# A nanobody on a Streptomyces oxidoreductase domain

The binder covered a patch of strands on a Streptomyces protein containing an oxidoreductase C-terminal domain. Nonpolar side chains lay beside charged ones there, bordered by loops and a short helix. All structures and binding effects here are computed predictions, not measurements.

Target: MVLDRAVLGEAQIAGLGRDHDRTTVLGDPATDAFSVLRFKNGRLTCVESVNAPGDHIAARRVLASGNTPGPAEAAEDGFSLRDWAAHTT

Starting nanobody: EVQLVESGGGLVQAGGSLRLFCAASGFMFDDAIFAWLRQAPGKRREWVALILSGDFLTYADSVKDRFTISRDNAKNTVSLQMNSLKPEDTAIYFCARLHEYGVRLWGQGTQVTVSS

Modelled complex:
Amino acid sequence: MVLDRAVLGEAQIAGLGRDHDRTTVLGDPATDAFSVLRFKNGRLTCVESVNAPGDHIAARRVLASGNTPGPAEAAEDGFSLRDWAAHTT
Amino acid sequence: EVQLVESGGGLVQAGGSLRLFCAASGFMFDDAIFAWLRQAPGKRREWVALILSGDFLTYADSVKDRFTISRDNAKNTVSLQMNSLKPEDTAIYFCARLHEYGVRLWGQGTQVTVSS
Repeated sequence: MVLDRAVLGEAQIAGLGRDHDRTTVLGDPATDAFSVLRFKNGRLTCVESVNAPGDHIAARRVLASGNTPGPAEAAEDGFSLRDWAAHTT
Repeated sequence: EVQLVESGGGLVQAGGSLRLFCAASGFMFDDAIFAWLRQAPGKRREWVALILSGDFLTYADSVKDRFTISRDNAKNTVSLQMNSLKPEDTAIYFCARLHEYGVRLWGQGTQVTVSS
């Protein structure tokens, strides 16, 4: 089987989230692109992004700055990690 | 050849349990990201459980604490243990492989019907 270059991406991980107590999914794993946010004690600790490089870049920025969303903000309809990063970093 | 085959569906009374299996064949199973999805009649397909990189597990809120996804790399299978089943869990359940994007593989699905 010959794989298309567009289909050879890997998951991109920002942060360290082995120990977590809550997760939120952005996007839709039933389609193409999504990110999984992992929280510990209300703080974002890790973002894994699948075919969502904009989310990965945003995740690196918010984790580095410390101005991260909480689980409640991340769960709201229409939440965008990219928008969060643009307004808080 | 890369294939996904779901099995283990059936009819069960509310409060009961079922275990679904997804037999996967093909390349690099150990690192693959897997999902269980479901689609009820007249509804959009929704995700219910994920195995992410490093075997991190996450669940949709509607099934959290009732469903458990697991992977057996020796048998090249992914399972979904479904406990405390409710009529709203009635759907066709699909196994999907999501890693190495664009090679998104779907099985034929297995019907789960939960009677009240």

Numbering is sequential along each chain and follows no antibody scheme. At the start, the binder's framework residues Leu37 and Trp47 rested near target Pro29, its CDR2 loop crossed the strands, and CDR3 reached toward the helix. Each variant was built on the running best, and its edits were dropped unless noted.

## The charged patch and the helix

The first variant put serine in place of Asp30, aspartate in place of Gly54 and alanine in place of Glu100. It was predicted to stabilize the complex and became the running best. Binder Asp54 formed a salt bridge with target Arg38, plausibly outweighing repulsion from target Glu48. Neither other new residue made steady contact.

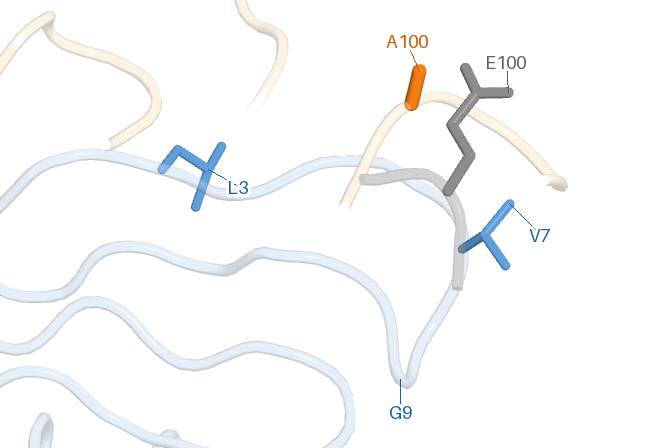
Alanine in place of Glu100 near target Val7 and Gly9, with the old side chain gray, the new one orange and the target blue. Dashes in these pictures mark polar contacts in a single prediction; some don't hold up in repeat predictions, and the text doesn't count them.

With asparagine in place of Ser53 and glutamate in place of His99, the modelled interaction got far weaker. No reliable binding geometry emerged. Binder Ser53 had hydrogen-bonded to target Glu48 through both backbone and side chain, an arrangement the longer asparagine may not fit.

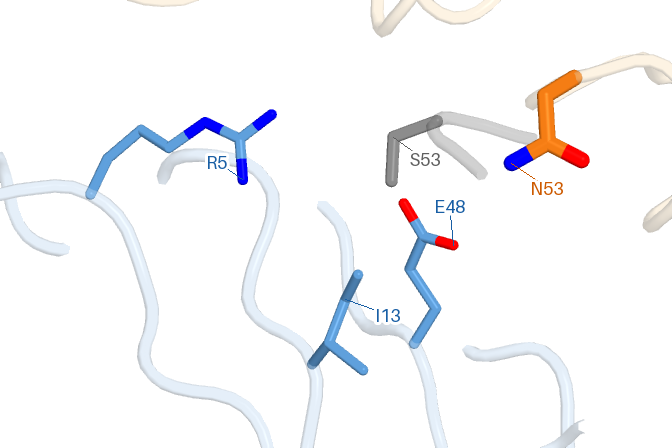
Asparagine in place of Ser53, overlaid on the earlier pose near target Glu48.

Next came glycine in place of Asp31, threonine in place of Ser53, tyrosine in place of His99 and aspartate in place of Tyr101. This variant was expected to be a stronger binder and was kept. Binder Thr53 preserved both bonds to target Glu48 and added packing, while Gly31 grazed target Glu10. Binder residues 99 and 101 had also skimmed Glu10, but now engaged target Arg5, the tyrosine by packing and the aspartate by a salt bridge. Any of these gains could have contributed.

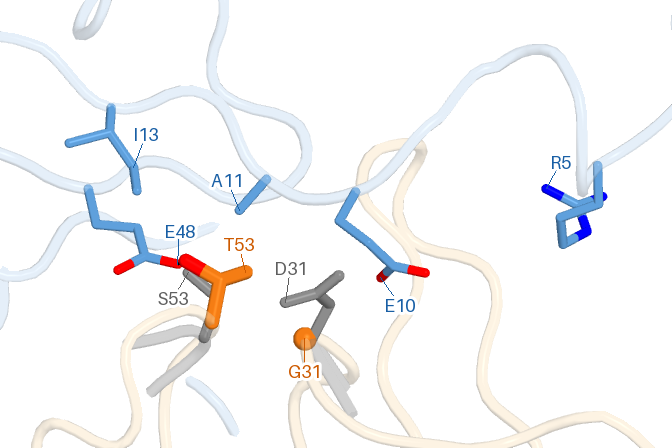
Threonine in place of Ser53 and glycine in place of Asp31, with target Glu10 and Glu48.

## The strands and the Pro29 loop

Glutamine in place of Leu50, glycine in place of Thr53 and threonine in place of Ala100 were predicted to destabilize the complex severely. The pose was too uncertain to read. Binder Leu50 had covered target Pro29 and Phe34, a greasy spot unlikely to suit glutamine, and glycine lacks the hydroxyl that bonded to target Glu48.

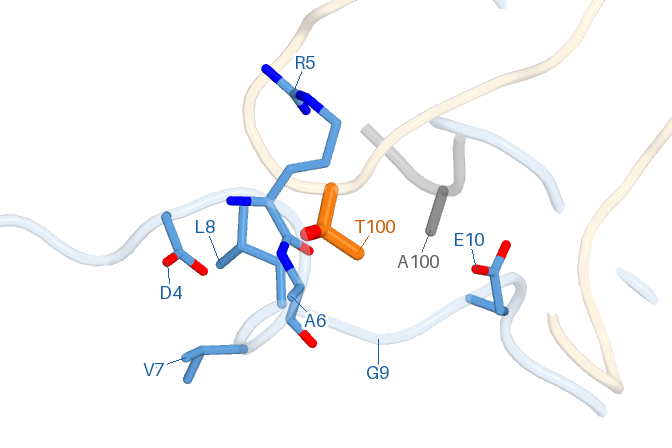
Threonine in place of Ala100, overlaid on the earlier pose near target Gly9 and Glu10.

A variant with glutamate in place of Leu52, tyrosine in place of Arg97 and histidine in place of Arg104 was expected to bind much more weakly. It could not be placed reliably. Binder Leu52 had lain against target Val36 and Glu48, where another acid would probably be repelled. The binder also gave up the arginines that had paired with target Glu10 and the Pro29 loop.

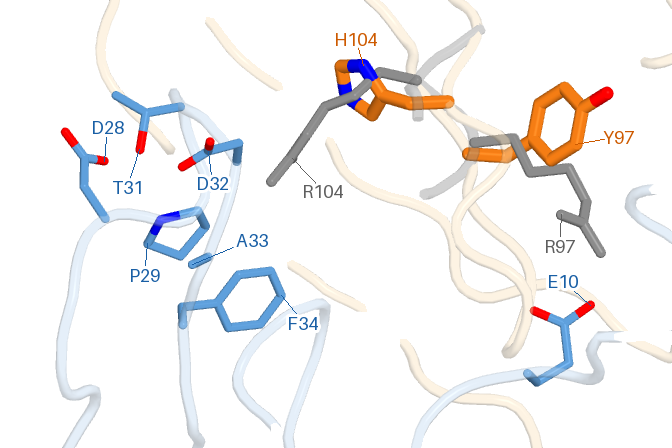
Histidine in place of Arg104 and tyrosine in place of Arg97, overlaid on the earlier pose near target Glu10 and Pro29.

Leucine in place of Phe29, lysine in place of Leu98 and threonine in place of Arg104 made the modelled interaction stronger, and all three were carried forward. Binder Lys98 still packed against target Phe34 and took over Arg104's hydrogen bonds to the backbone of target Pro29 and Thr31. Lysine's hydrocarbon stem and charged tip seem suited to doing both jobs. Binder Leu29 and Thr104 made no lasting contact.

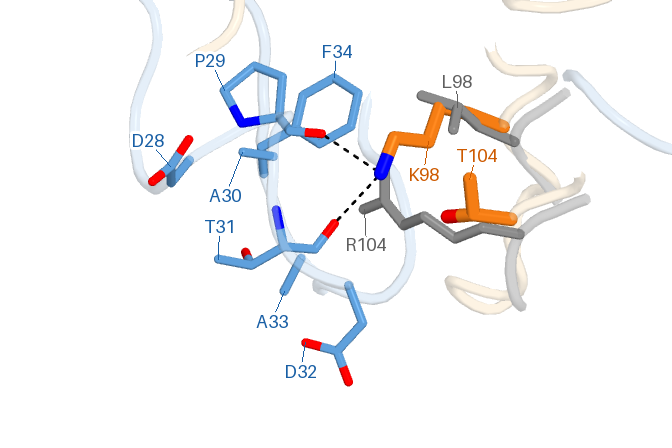
Lysine in place of Leu98 and threonine in place of Arg104, with target Pro29, Thr31 and Phe34.

Glycine in place of Phe56 and threonine in place of Leu57 were predicted to stabilize the complex, giving a new running best. The phenylalanine had covered target His20, Thr23 and Arg38, which the new residues only brushed. However, binder Leu52 now reached target Arg38, and binder Thr58 packed against target Thr23 and Val36. Removing the ring may have let these neighbors settle closer.

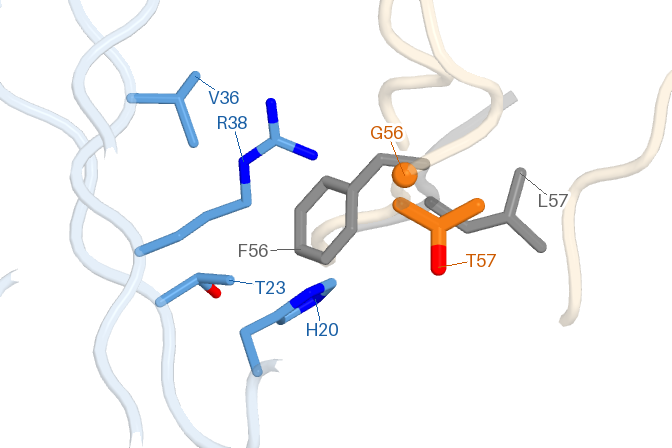
Glycine in place of Phe56 and threonine in place of Leu57, with target His20, Thr23 and Arg38.

## Around Glu48

The next variant carried aspartate in place of Thr53, asparagine in place of Asp54, phenylalanine in place of Gly56 and isoleucine in place of Arg97. Its modelled interaction was far weaker. Binder Asp53 sat near two like charges, target Glu10 and Glu48, and Asn54 traded the salt bridge with target Arg38 for a hydrogen bond to Glu48. The ring regained its old contacts, but the whole pose shifted.

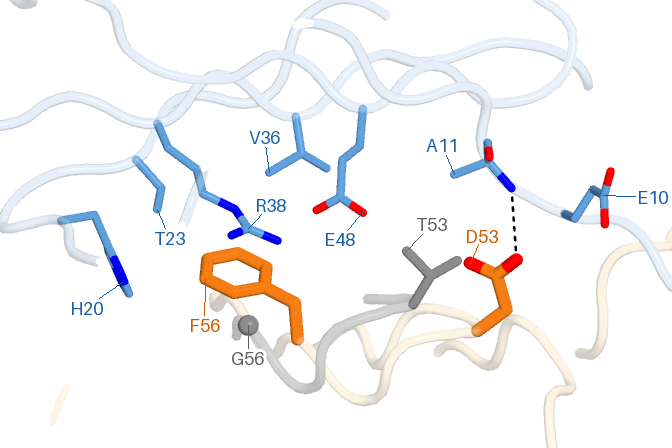
Aspartate in place of Thr53 and phenylalanine in place of Gly56, with target Glu10, Arg38 and Glu48.

Valine in place of Leu52, alanine in place of Thr53 and alanine in place of Thr57 gave a much weaker expected binder. Valine kept leucine's partners, and binder Ala57 gained a backbone bond to target Thr23. Binder Ala53, though, lost both bonds to target Glu48, a likely cost, and binder Thr58 lost its packing.

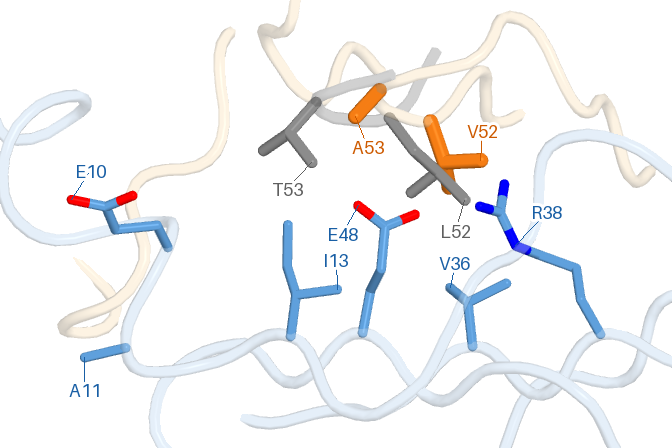
Valine in place of Leu52 and alanine in place of Thr53, with target Val36 and Glu48.

## Arg5, Arg38 and the loops beside them

Isoleucine in place of Thr53, glutamine in place of Tyr99, methionine in place of Ala100 and leucine in place of Asp101 were predicted to destabilize the complex greatly. Binder Ile53 held target Glu48 by its backbone alone, and residues 99 and 101 released target Arg5. New backbone bonds to target Glu10 and Asn51 apparently could not compensate.

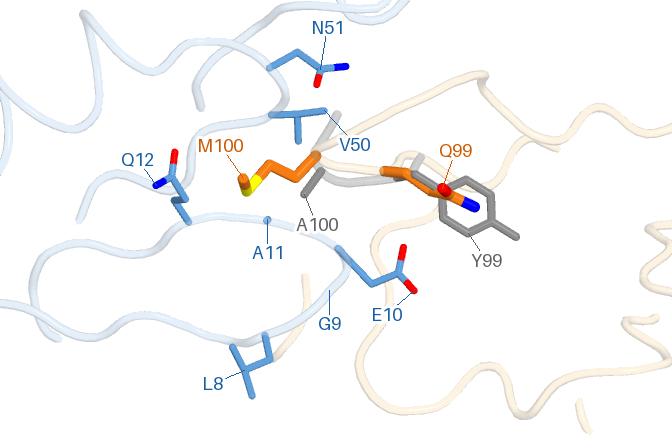
Methionine in place of Ala100 and glutamine in place of Tyr99, with target Ala11, Gln12 and Asn51.

The modelled interaction got weaker with glutamate in place of Asp54, tyrosine in place of Lys98, serine in place of Tyr99 and proline in place of Ala100. Despite keeping the charge, binder Glu54 made no salt bridge with target Arg38, so length may matter. Binder Tyr98 bonded to target Pro29 but not Thr31, Ser99 left target Arg5, and Pro100 added packing against target Gln12.

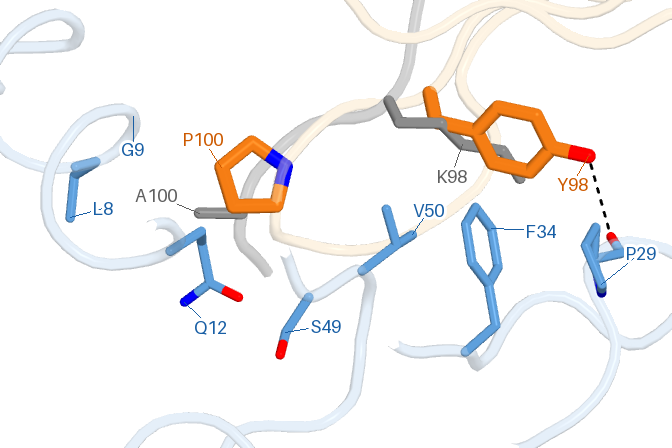
Proline in place of Ala100 and tyrosine in place of Lys98, with target Gln12, Pro29 and Phe34.

Tyrosine in place of Asp54, arginine in place of Gly102 and tryptophan in place of Val103 were expected to weaken binding sharply. The model found no trustworthy pose. The acid facing target Arg38 was gone, and the bulkier CDR3 may have crowded the space near target Arg5 and Asn51.

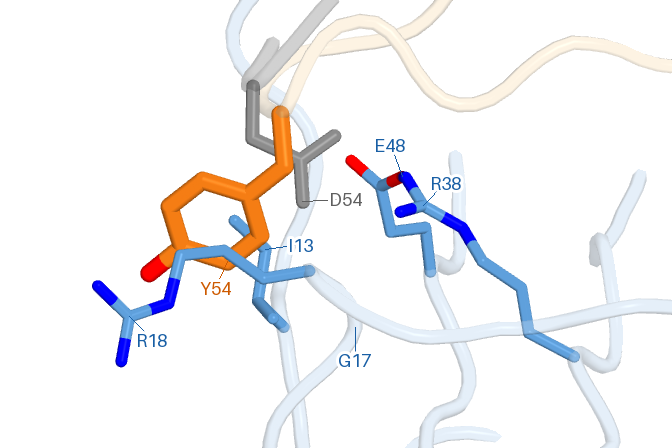
Tyrosine in place of Asp54, near target Arg38 and Glu48.

With serine in place of Ile33, phenylalanine in place of Leu50 and arginine in place of Tyr99, the complex was predicted to be far less stable. Its geometry was uncertain too. Binder Ile33 had packed against target Ala11 and Glu48, which serine may be too small to do, and an arginine could repel target Arg5.

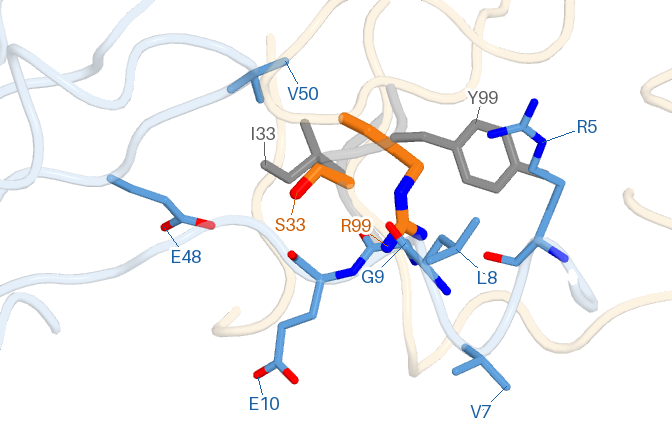
Arginine in place of Tyr99 and serine in place of Ile33, overlaid on the earlier pose near target Arg5 and Glu48.

## Phe34 and the strand surface

Phenylalanine in place of Asp54, leucine in place of Gly56 and tryptophan in place of Lys98 made the modelled interaction much weaker. Binder Trp98 spread over target Pro29, Asp32, Phe34 and Val50, yet lost the bond to target Thr31. The salt bridge with target Arg38 vanished, as did some strand packing by binder Leu52 and Thr58.

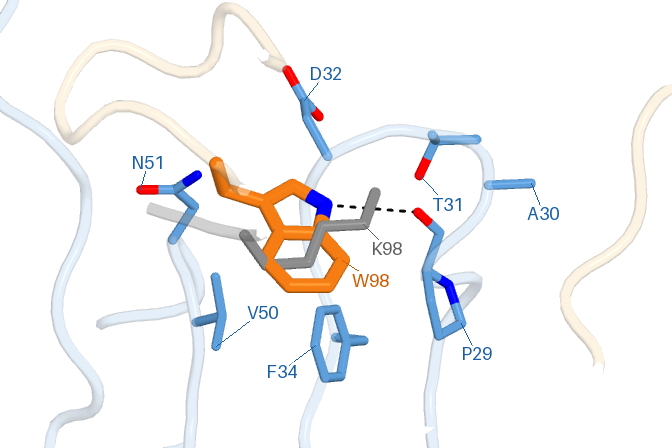
Tryptophan in place of Lys98, with target Pro29, Phe34 and Val50.

A variant with valine in place of Leu50, valine in place of Thr57 and threonine in place of Gly102 was expected to be a far weaker binder. The shorter Val50 touched target Pro29 but no longer Phe34. Little else changed, so the contacts hardly explain the size of the drop.

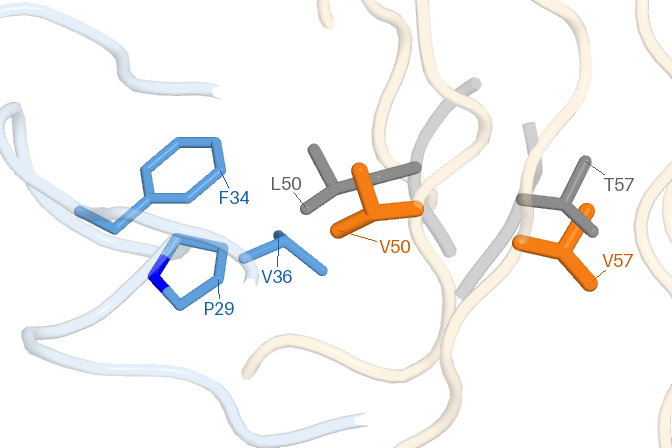
Valine in place of both Leu50 and Thr57, with target Pro29, Phe34 and Val36.

Threonine in place of both Gly56 and Gly102 was predicted to destabilize the complex markedly. Binder Thr56 packed against target His20 and Arg38, but binder Leu52 lost Arg38 and Thr58 lost target Val36, echoing the leucine variant at 56. Binder Thr102 only grazed target Asn51; that loop may need glycine's flexibility.

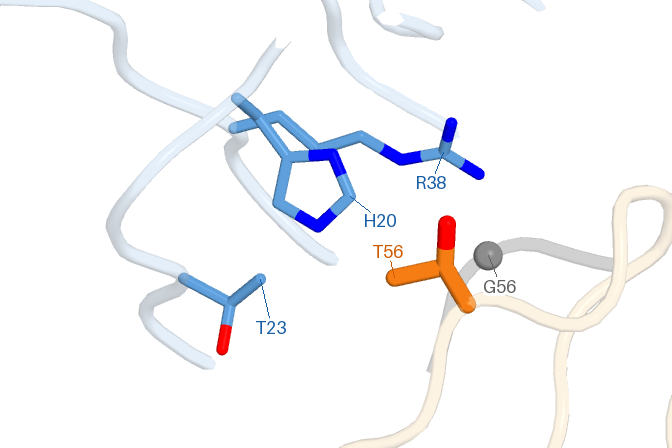
Threonine in place of Gly56, with target His20, Thr23 and Arg38.

Tryptophan in place of Ile33, asparagine in place of Thr53 and isoleucine in place of Lys98 left the modelled interaction far weaker. Binder Trp33 packed widely around target Phe34 and Val36, but the pose moved. Binder Asn53 lost hold of target Glu48, and Ile98 had no polar tip for the target's Pro29 loop.

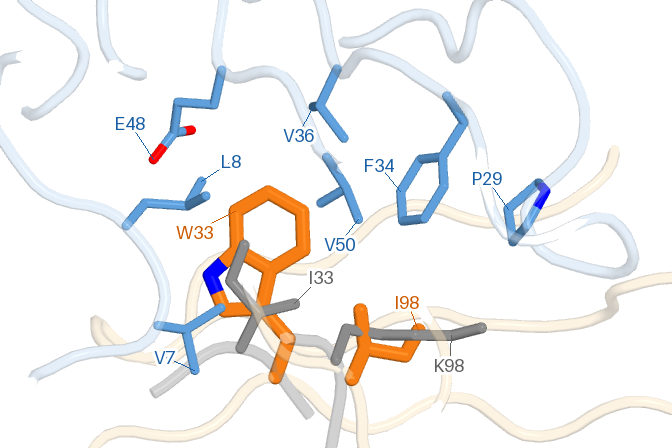
Tryptophan in place of Ile33 and isoleucine in place of Lys98, with target Phe34, Val36 and Glu48.

## What the target wants

The best design was the variant that introduced Gly56 and Thr57. It had a confidently modelled interface and was expected to be a much stronger binder than the start.

Final nanobody: EVQLVESGGGLVQAGGSLRLFCAASGFMLSGAIFAWLRQAPGKRREWVALILTDDGTTYADSVKDRFTISRDNAKNTVSLQMNSLKPEDTAIYFCARKYADGVTLWGQGTQVTVSS

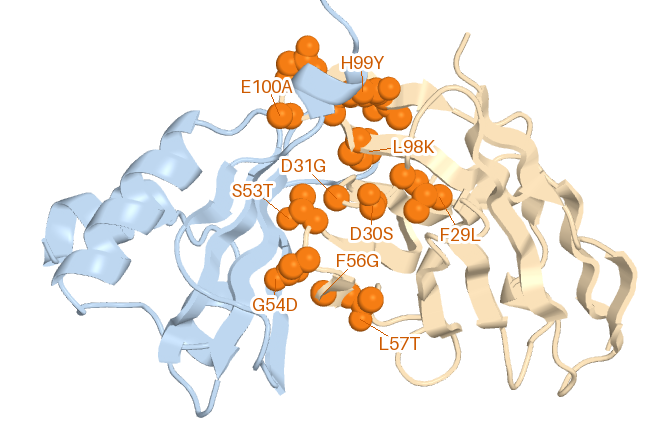
The final complex, with the target pale blue, the binder pale orange and side chains that differ from the start as orange spheres.

Because edits came in groups, each preference is an inference. The predictions favor a small hydroxyl side chain at binder position 53 for target Glu48, and aspartate at 54 for target Arg38. They favor lysine at 98 to span target Phe34 and the Pro29 loop, and tyrosine at 99 with aspartate at 101 for target Arg5.

Around these anchors, the predictions favor aliphatic packing from binder Ile33, Leu50 and Leu52, with Thr58 against target Thr23 and glycines at 56 and 102. The binder's Leu37 and Trp47, never edited, supported the target's Pro29 loop. The models argue against acids at binder positions 52 and 53, positive charge facing target Arg5, and bulky side chains that add packing at the expense of the polar anchors.